The target is the copper resistance protein CopC from Hyphomicrobiales: MLRVFSVMVGASLLVSTALAHSSKEGTMPEDGAVLEVAPAEISILFDEAATLTRVALTHSHGDVSDETRLDAPRDATDAATLEAPDLGPGTYTVDWRALSSDGHPVNGSFSYTVTGD

The starting design is a 71-residue helical minibinder: SQAEIRVLEEDIATLEGHLHGFQKDLRAAENGEVPGLTEEERQALIRKLRRKIKLTREMIAKVKRRHRALQ

Predicted structure:
């Protein structure tokens, strides 16, 4: 009796976003924004108060990409503002994770491009 | 999954860091180490910090329950 080893199941991270907050009205800079100068601060707006537990900023320019962990406010809030580094021209992608008041995770992502003009 | 378990462990560690920071701030406010505040403002800060500590402990408990449920 031979059971077929039928499927190479890659470990897929199923990101279950129970609620992805709208990044269009939910972030500063707005997702997809094109800026001349890197902003000193970024903001994430939530439909209801949440606690950020991880914010990672990836800066990409040409073939080079670097990830930086950002310091987030400790407070539960519906508007979180973080200091953001100026890493020069390129694309800044922010991936974030928060916990809603009932302890459920919420994840999101937004990006902005800095031209350096 | 193991990836989800590790992420929850990171959440717990982050929240425990937040709790420690709030507790340190509360001690400073209770000891009068808050320059520029009136007594009324200091007492308001103490009440606020105690509420944040309570809410943070409750959140840690919620995340720990989810972590245990996943093994």
């Amino acid at each position: 009796m031979l059971r077929v080893f039928s499927v190479m199941v890659g470990a897929s991270l199923l990101v279950s976003t129970a609620l992805a907050h709208s990044s269009k009205e939910g972030t500063m800079p707005e997702d997809g924004a094109v800026l001349e100068v890197a902003p000193a601060e970024i903001s994430i707006l939530f439909d209801e108060a949440a606690t950020l537990t991880r914010v990672a900023l990836t800066h990409s320019h040409g073939d080079v990409s670097d990830e930086t962990r950002l310091d987030a406010p400790r407070d539960a809030t519906d508007a979180a503002t973080l200091e953001a580094p100026d890493l020069g021209p390129g694309t800044y992608t922010v991936d974030w994770r928060a916990l809603s008041s009932d302890g459920h995770p919420v994840n999101g992502s937004f990006s902005y491009t800095v031209t350096g003009d | 999954s193991q990836a989800e378990i590790r992420v929850l462990e990171e959440d717990i560690a982050t929240l425990e860091g937040h709790l420690h920071g709030f507790q340190k701030d509360l001690r400073a406010a209770e000891n009068g180490e808050v320059p520029g505040l009136t007594e009324e403002e200091r007492q308001a800060l103490i009440r606020k910090l105690r509420r944040k500590i309570k809410l943070t402990r409750e959140m840690i408990a919620k995340v720990k329950r989810r972590h245990r449920a996943l093994q």

The site is a patch of strands and neighboring loops. On the target, T51, L52, T53, R97 and L99 lie in the strands, flanked by the R74–D75 loop on one side and the S101–P105 stretch on the other. The binder's first helix runs from the target's R97 past T53 to R74, while its second crosses D75, L99 and S101–H104. Every structure and outcome here is a prediction, with no measured affinity behind it.

What does V63I, in the second helix, do to the starting design?

Result: The ranking is about the same, so the start remains the running best. Valine only grazes the target's L99 and the larger isoleucine rests against it, but the binder's L15 loses its own contact with L99. Gains and losses may simply cancel.

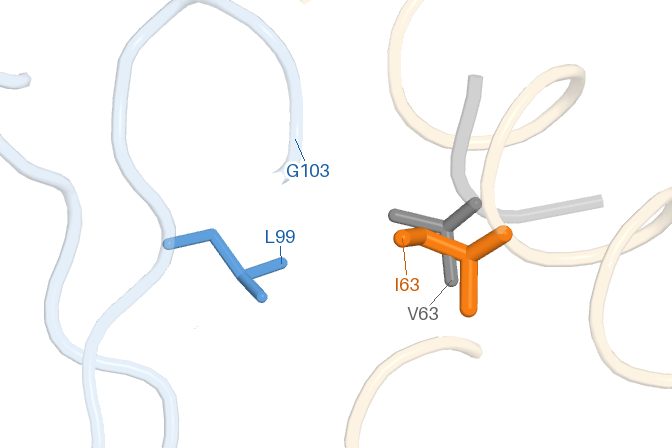
V63I beside the target's L99 and G103, with the old side chain gray, the new one orange and target residues blue. Throughout, dashed lines are the polar contacts of just the one model drawn; only those that persist from model to model count as bonds in the text.

How does T14M, in the first helix, fare?

Result: It is strongly disfavored by the calculation. Threonine touches the target's T53 and hydrogen-bonds to its backbone, whereas methionine keeps only the touch. The missing hydroxyl may matter, as may fitting a longer chain so close to the strand.

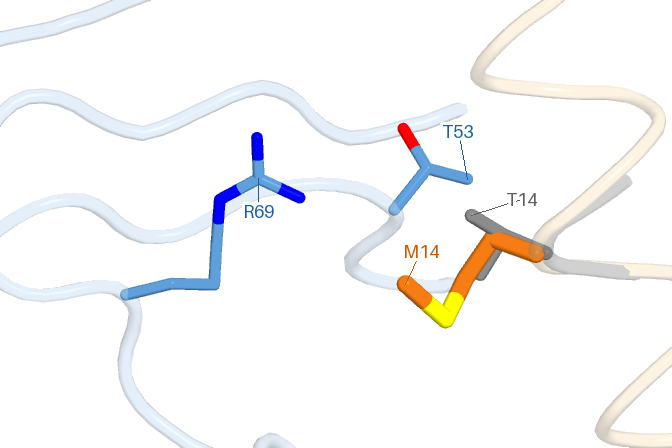
T14M with the target's T53 and R69.

What about T14G+L15M?

Result: This mutant ranks far worse. The old threonine meets the target's T53 and the leucine meets L99, but now no reliable binding arrangement emerges. Glycine removes a side chain and tends to weaken helices, though the effects of the two changes cannot be separated.

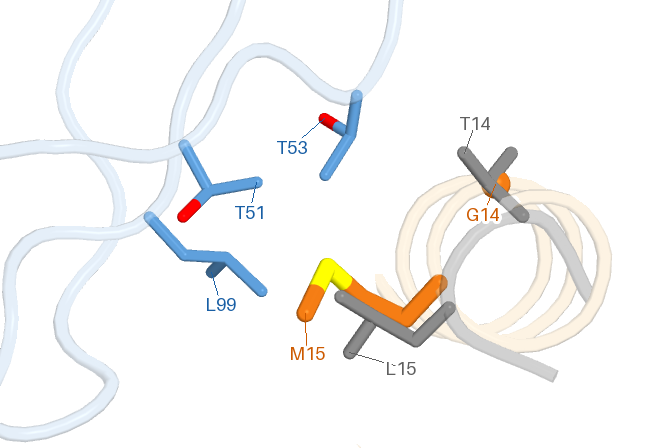
T14G+L15M near the target's T51, T53 and L99.

What follows from D11E+H18W, both in the first helix?

Result: The pair is predicted to diminish binding. D11 had hydrogen-bonded to the target's T53 and formed a salt bridge with R97, while H18 held the backbone of R74. The binder now docks differently, with E11 against the target's M28 and W18 against G26, T27 and L45. Either larger side chain could be a poor fit for the original site.

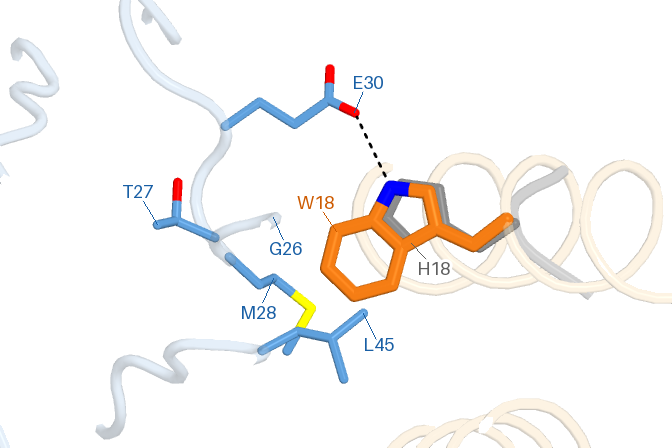
H18W near the target's G26, T27, M28 and L45, with the old binder laid onto the new pose.

How does H18D compare with the running best?

Result: It ranks far worse. Aspartate trades histidine's hydrogen bond to the target's R74 backbone for a salt bridge with that arginine. The binder shifts, its T14 leaves the target's T53, and its G21 loses a hydrogen bond to R74. An attractive charge pair apparently cannot make up for disturbing the helix's seating.

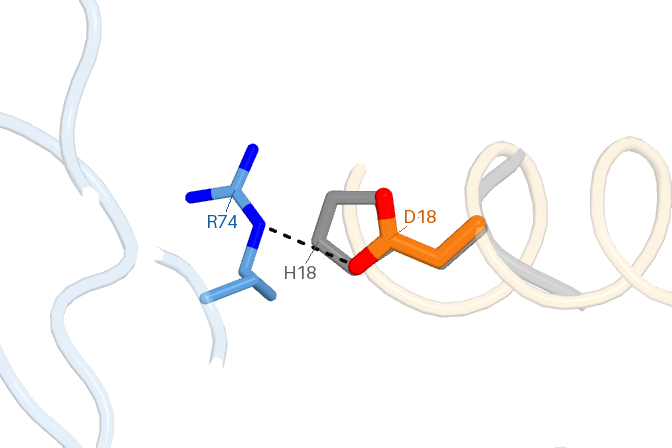
H18D and the target's R74, with the old binder laid onto the new pose.

What does H18Y+M59L, one change in each helix, bring?

Result: The calculation favors it, and it becomes the running best. Tyrosine still lies against the target's R74, but also covers T51 and hydrogen-bonds to the backbone of L52. Leucine keeps methionine's contact with the target's L99 while giving up S101 and G103. The binder's L15 gains contact with T53 and its V63 with L99, although T14 and G21 lose hydrogen bonds. A closer fit over the strands may explain the gain, but neither change can claim it alone.

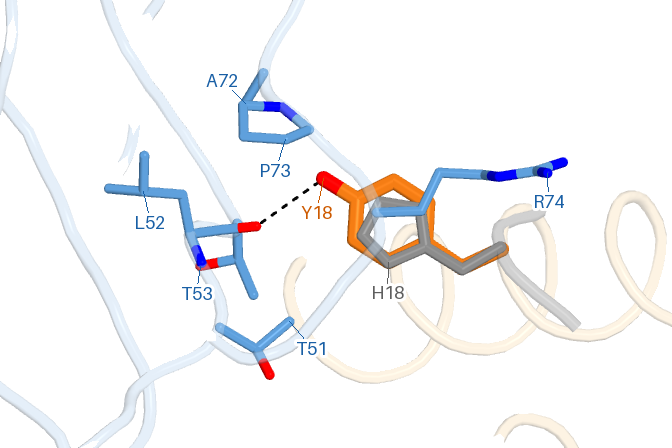
H18Y among the target's T51, L52, T53 and R74.

Starting from this new running best, what does Y18H+V63M do?

Result: It is predicted to diminish binding sharply. Histidine keeps contact with the target's R74 but loses T51 and the L52 hydrogen bond, while methionine adds G103 to valine's contact with L99. This fits a useful role for tyrosine, though crowding by methionine could also contribute.

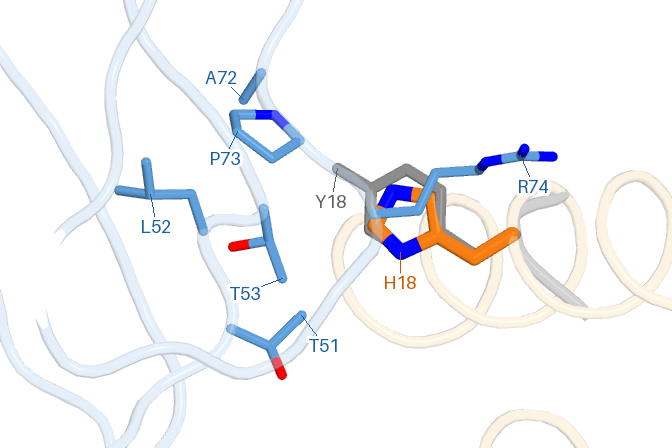
Y18H with the target's T51, L52, T53 and R74.

Where does D11E+R66E land?

Result: It ranks far worse, and the binder cannot be placed with confidence. D11 had engaged the target's T53, R97 and L99, and R66 had hydrogen-bonded to the backbone of G103. Glutamate lengthens the first side chain and, at the second, cannot donate that bond. Either could be responsible.

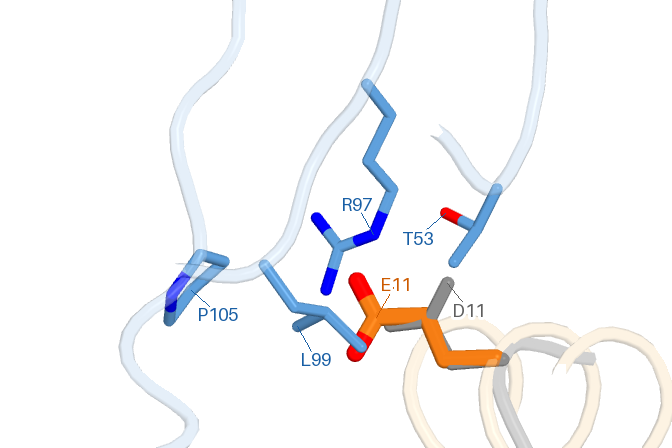
D11E near the target's T53, R97 and L99, with the mutant laid onto the earlier pose.

What happens with H20A, in the first helix?

Result: The ranking is essentially unchanged, and the running best stays. Neither histidine nor alanine makes a lasting contact with the target, which probably explains the tolerance.

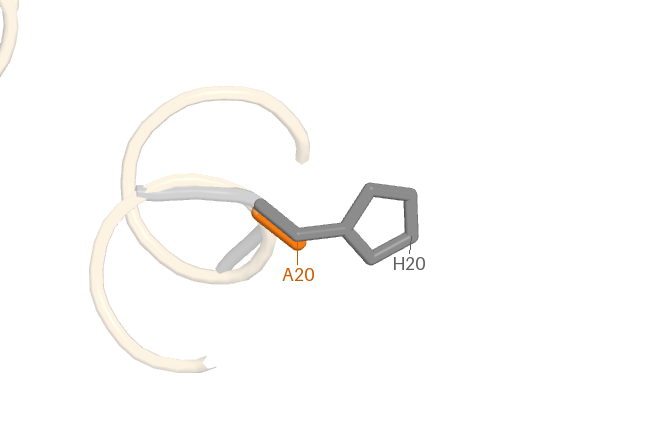
H20A, with no target residue close enough to be drawn.

How does K52S, in the second helix, perform?

Result: The calculation has no clear preference, so the change is not kept. Lysine's salt bridge with the target's D75 becomes a hydrogen bond from serine, and the binder's F22 also comes to touch D75. A neutral polar partner seems sufficient at this loop.

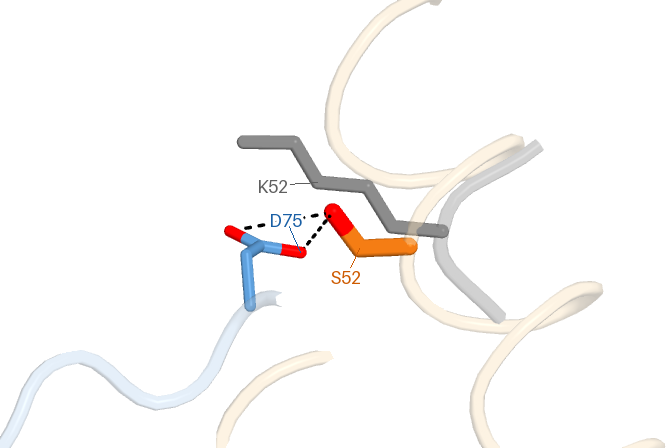
K52S and the target's D75.

What does the calculation make of D11M?

Result: It strongly disfavors the mutant and finds no dependable placement for it. Methionine can reproduce neither aspartate's hydrogen bond to the target's T53 nor its salt bridge with R97. This single change suggests that the position needs more than hydrophobic contact, even with the target's L99 alongside.

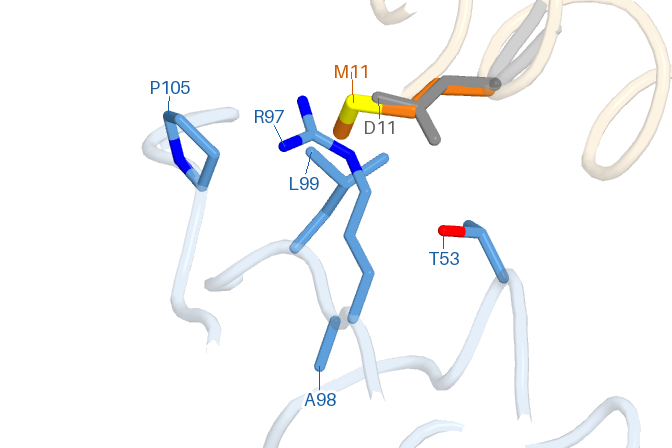
D11M near the target's T53, R97 and L99, with the mutant laid onto the earlier pose.

What is the effect of V63P?

Result: Predicted binding is greatly diminished. Valine had rested on the target's L99, but the mutant has no well-defined docking. Proline lacks the backbone NH that a helix needs, so it probably distorts the second helix, where isoleucine was tolerated earlier.

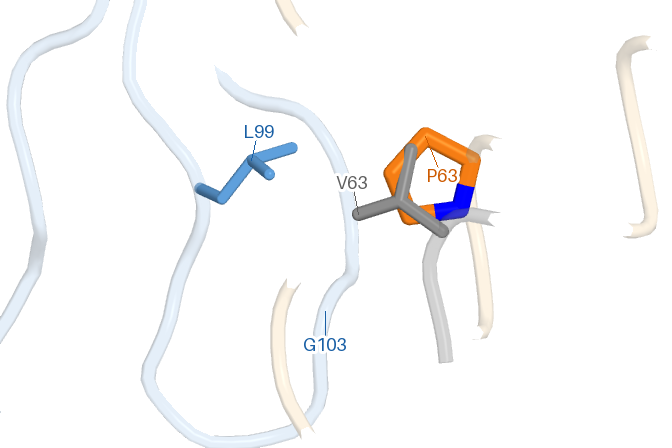
V63P near the target's L99 and G103.

How does L8Y, early in the first helix, compare?

Result: It ranks about level and is not carried forward. Leucine just brushes the target's R97, whereas tyrosine reaches P105, and the binder's R66 adds a hydrogen bond to the backbone of D102. These extra contacts bring no evident benefit.

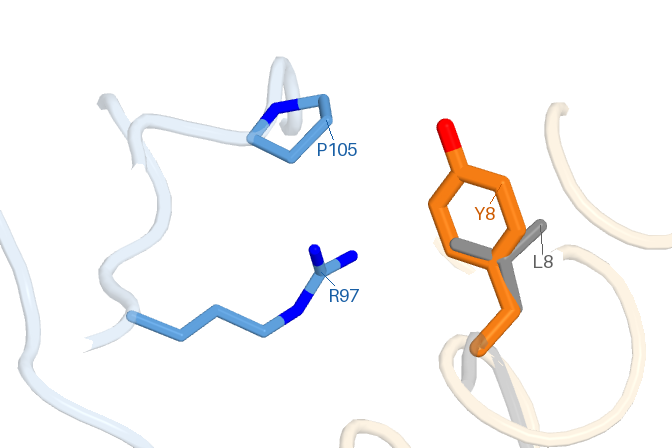
L8Y with the target's R97 and P105, the old binder laid onto the new pose.

What comes of F22L, further along that helix?

Result: The mutant ranks far worse. Phenylalanine lies against the target's R74, while leucine makes no persistent contact. The binder's Y18 also leaves the target's T51, hydrogen-bonding to D75, and its L15 loses both T53 and L99. A flat aromatic ring suits an arginine neighbor and may help seat the whole helix.

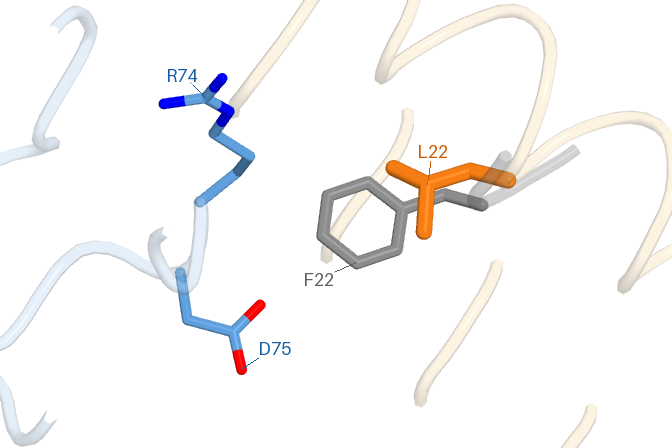
F22L beside the target's R74 and D75.

What does V7A, near the start of the first helix, do?

Result: It is predicted to boost binding and becomes the running best. Valine presses against the target's R97, whereas alanine scarcely reaches it, so the contacts do not explain the gain. Alanine's greater helix propensity, or more room for the arginine, might.

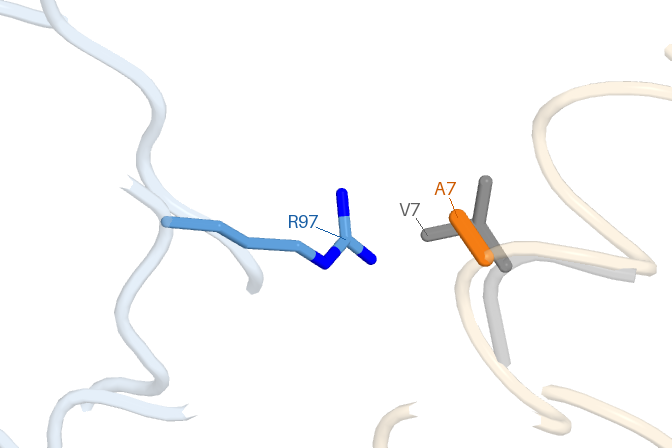
V7A and the target's R97.

With A7 in place, how does E4I+F22L fare?

Result: It is heavily disfavored. Isoleucine gives up E4's salt bridge with the target's R97, and leucine again loses R74, with the same disruption around the binder's L15 and Y18. Since F22L alone already ranked far worse, this says little about the cost of E4I.

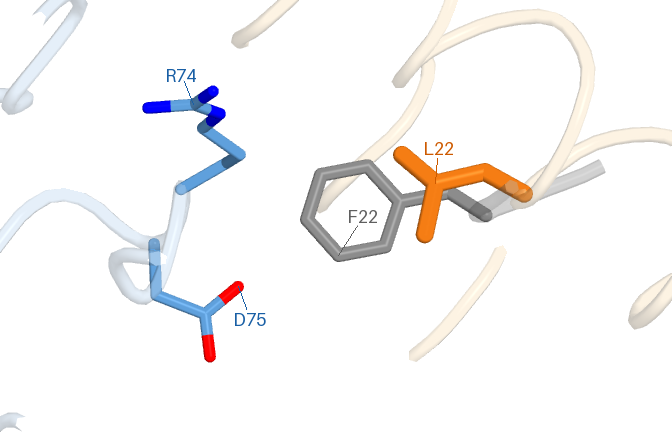
F22L, from the E4I+F22L mutant, with the target's R74 and D75.

What about Y18F+K62Y?

Result: This mutant ranks worse. Phenylalanine still covers the target's T51 and R74 but has no hydroxyl to bond with the L52 backbone. Y62 touches the target's D102 and G103 but loses lysine's hydrogen bond to the S101 backbone, and the binder's R66 loses its bond to G103. New contacts elsewhere apparently fail to compensate, and the cost cannot be assigned to one change.

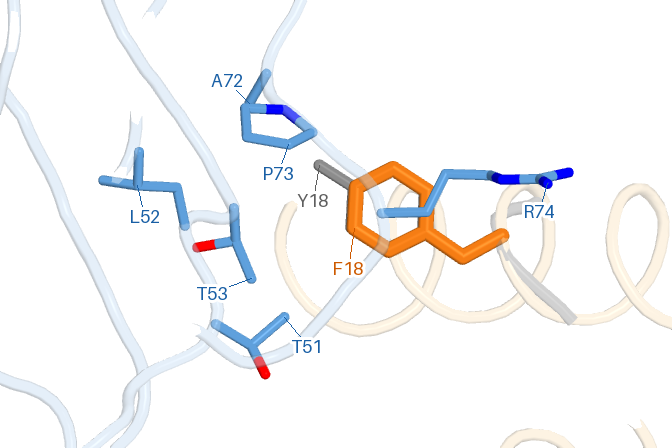
Y18F with the target's T51, L52, T53 and R74.

What is the outcome of D11N?

Result: The calculation strongly disfavors it, and no trustworthy binding geometry emerges. Asparagine is nearly aspartate's size and can still form hydrogen bonds, but it cannot make a salt bridge with the target's R97. Together with D11M, this points to the negative charge as important.

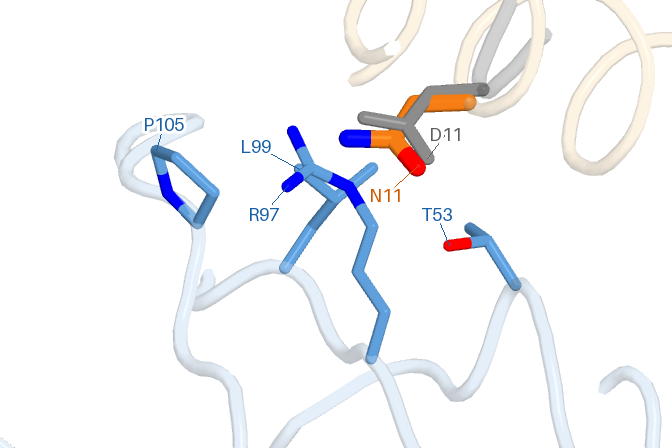
D11N near the target's T53, R97 and L99, with the mutant laid onto the earlier pose.

The best design overall carries V7A+H18Y+M59L, ranks far better than the start and has a confidently predicted interface: SQAEIRALEEDIATLEGYLHGFQKDLRAAENGEVPGLTEEERQALIRKLRRKIKLTRELIAKVKRRHRALQ

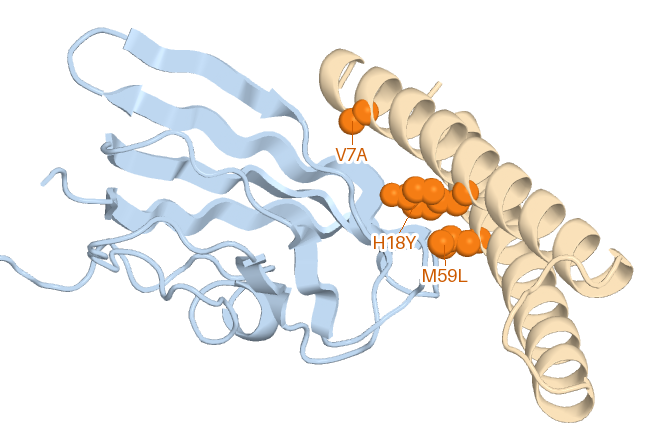
The whole final complex, with the target pale blue, the binder pale orange and the side chains that differ from the start as orange spheres.

What, then, does this target want from a binder? The predictions favor aspartate at binder position 11, linking the target's T53 and R97. Neutral replacements rank far worse, and glutamate, tried only alongside other changes, never helps. Nearby they favor a small alanine at 7 and retain threonine at 14 against the target's T53. Toward the target's R74 they favor two aromatic rings: phenylalanine at 22, and tyrosine at 18, whose hydroxyl can reach the L52 backbone, although the support for tyrosine comes from paired changes.

The favored design also gathers aliphatic side chains, L15, L59 and V63, around the target's L99. Its E4 and D25 pair with the target's R97 and R74, and its K62 and R66 donate hydrogen bonds along S101–H104, though none of these four is tested alone. Binder positions 8, 20 and 52 each tolerate the replacement tried. The predictions argue against removing the charge at 11, placing methionine at 14 or aspartate at 18, losing the ring at 22, and putting proline at 63 in the second helix.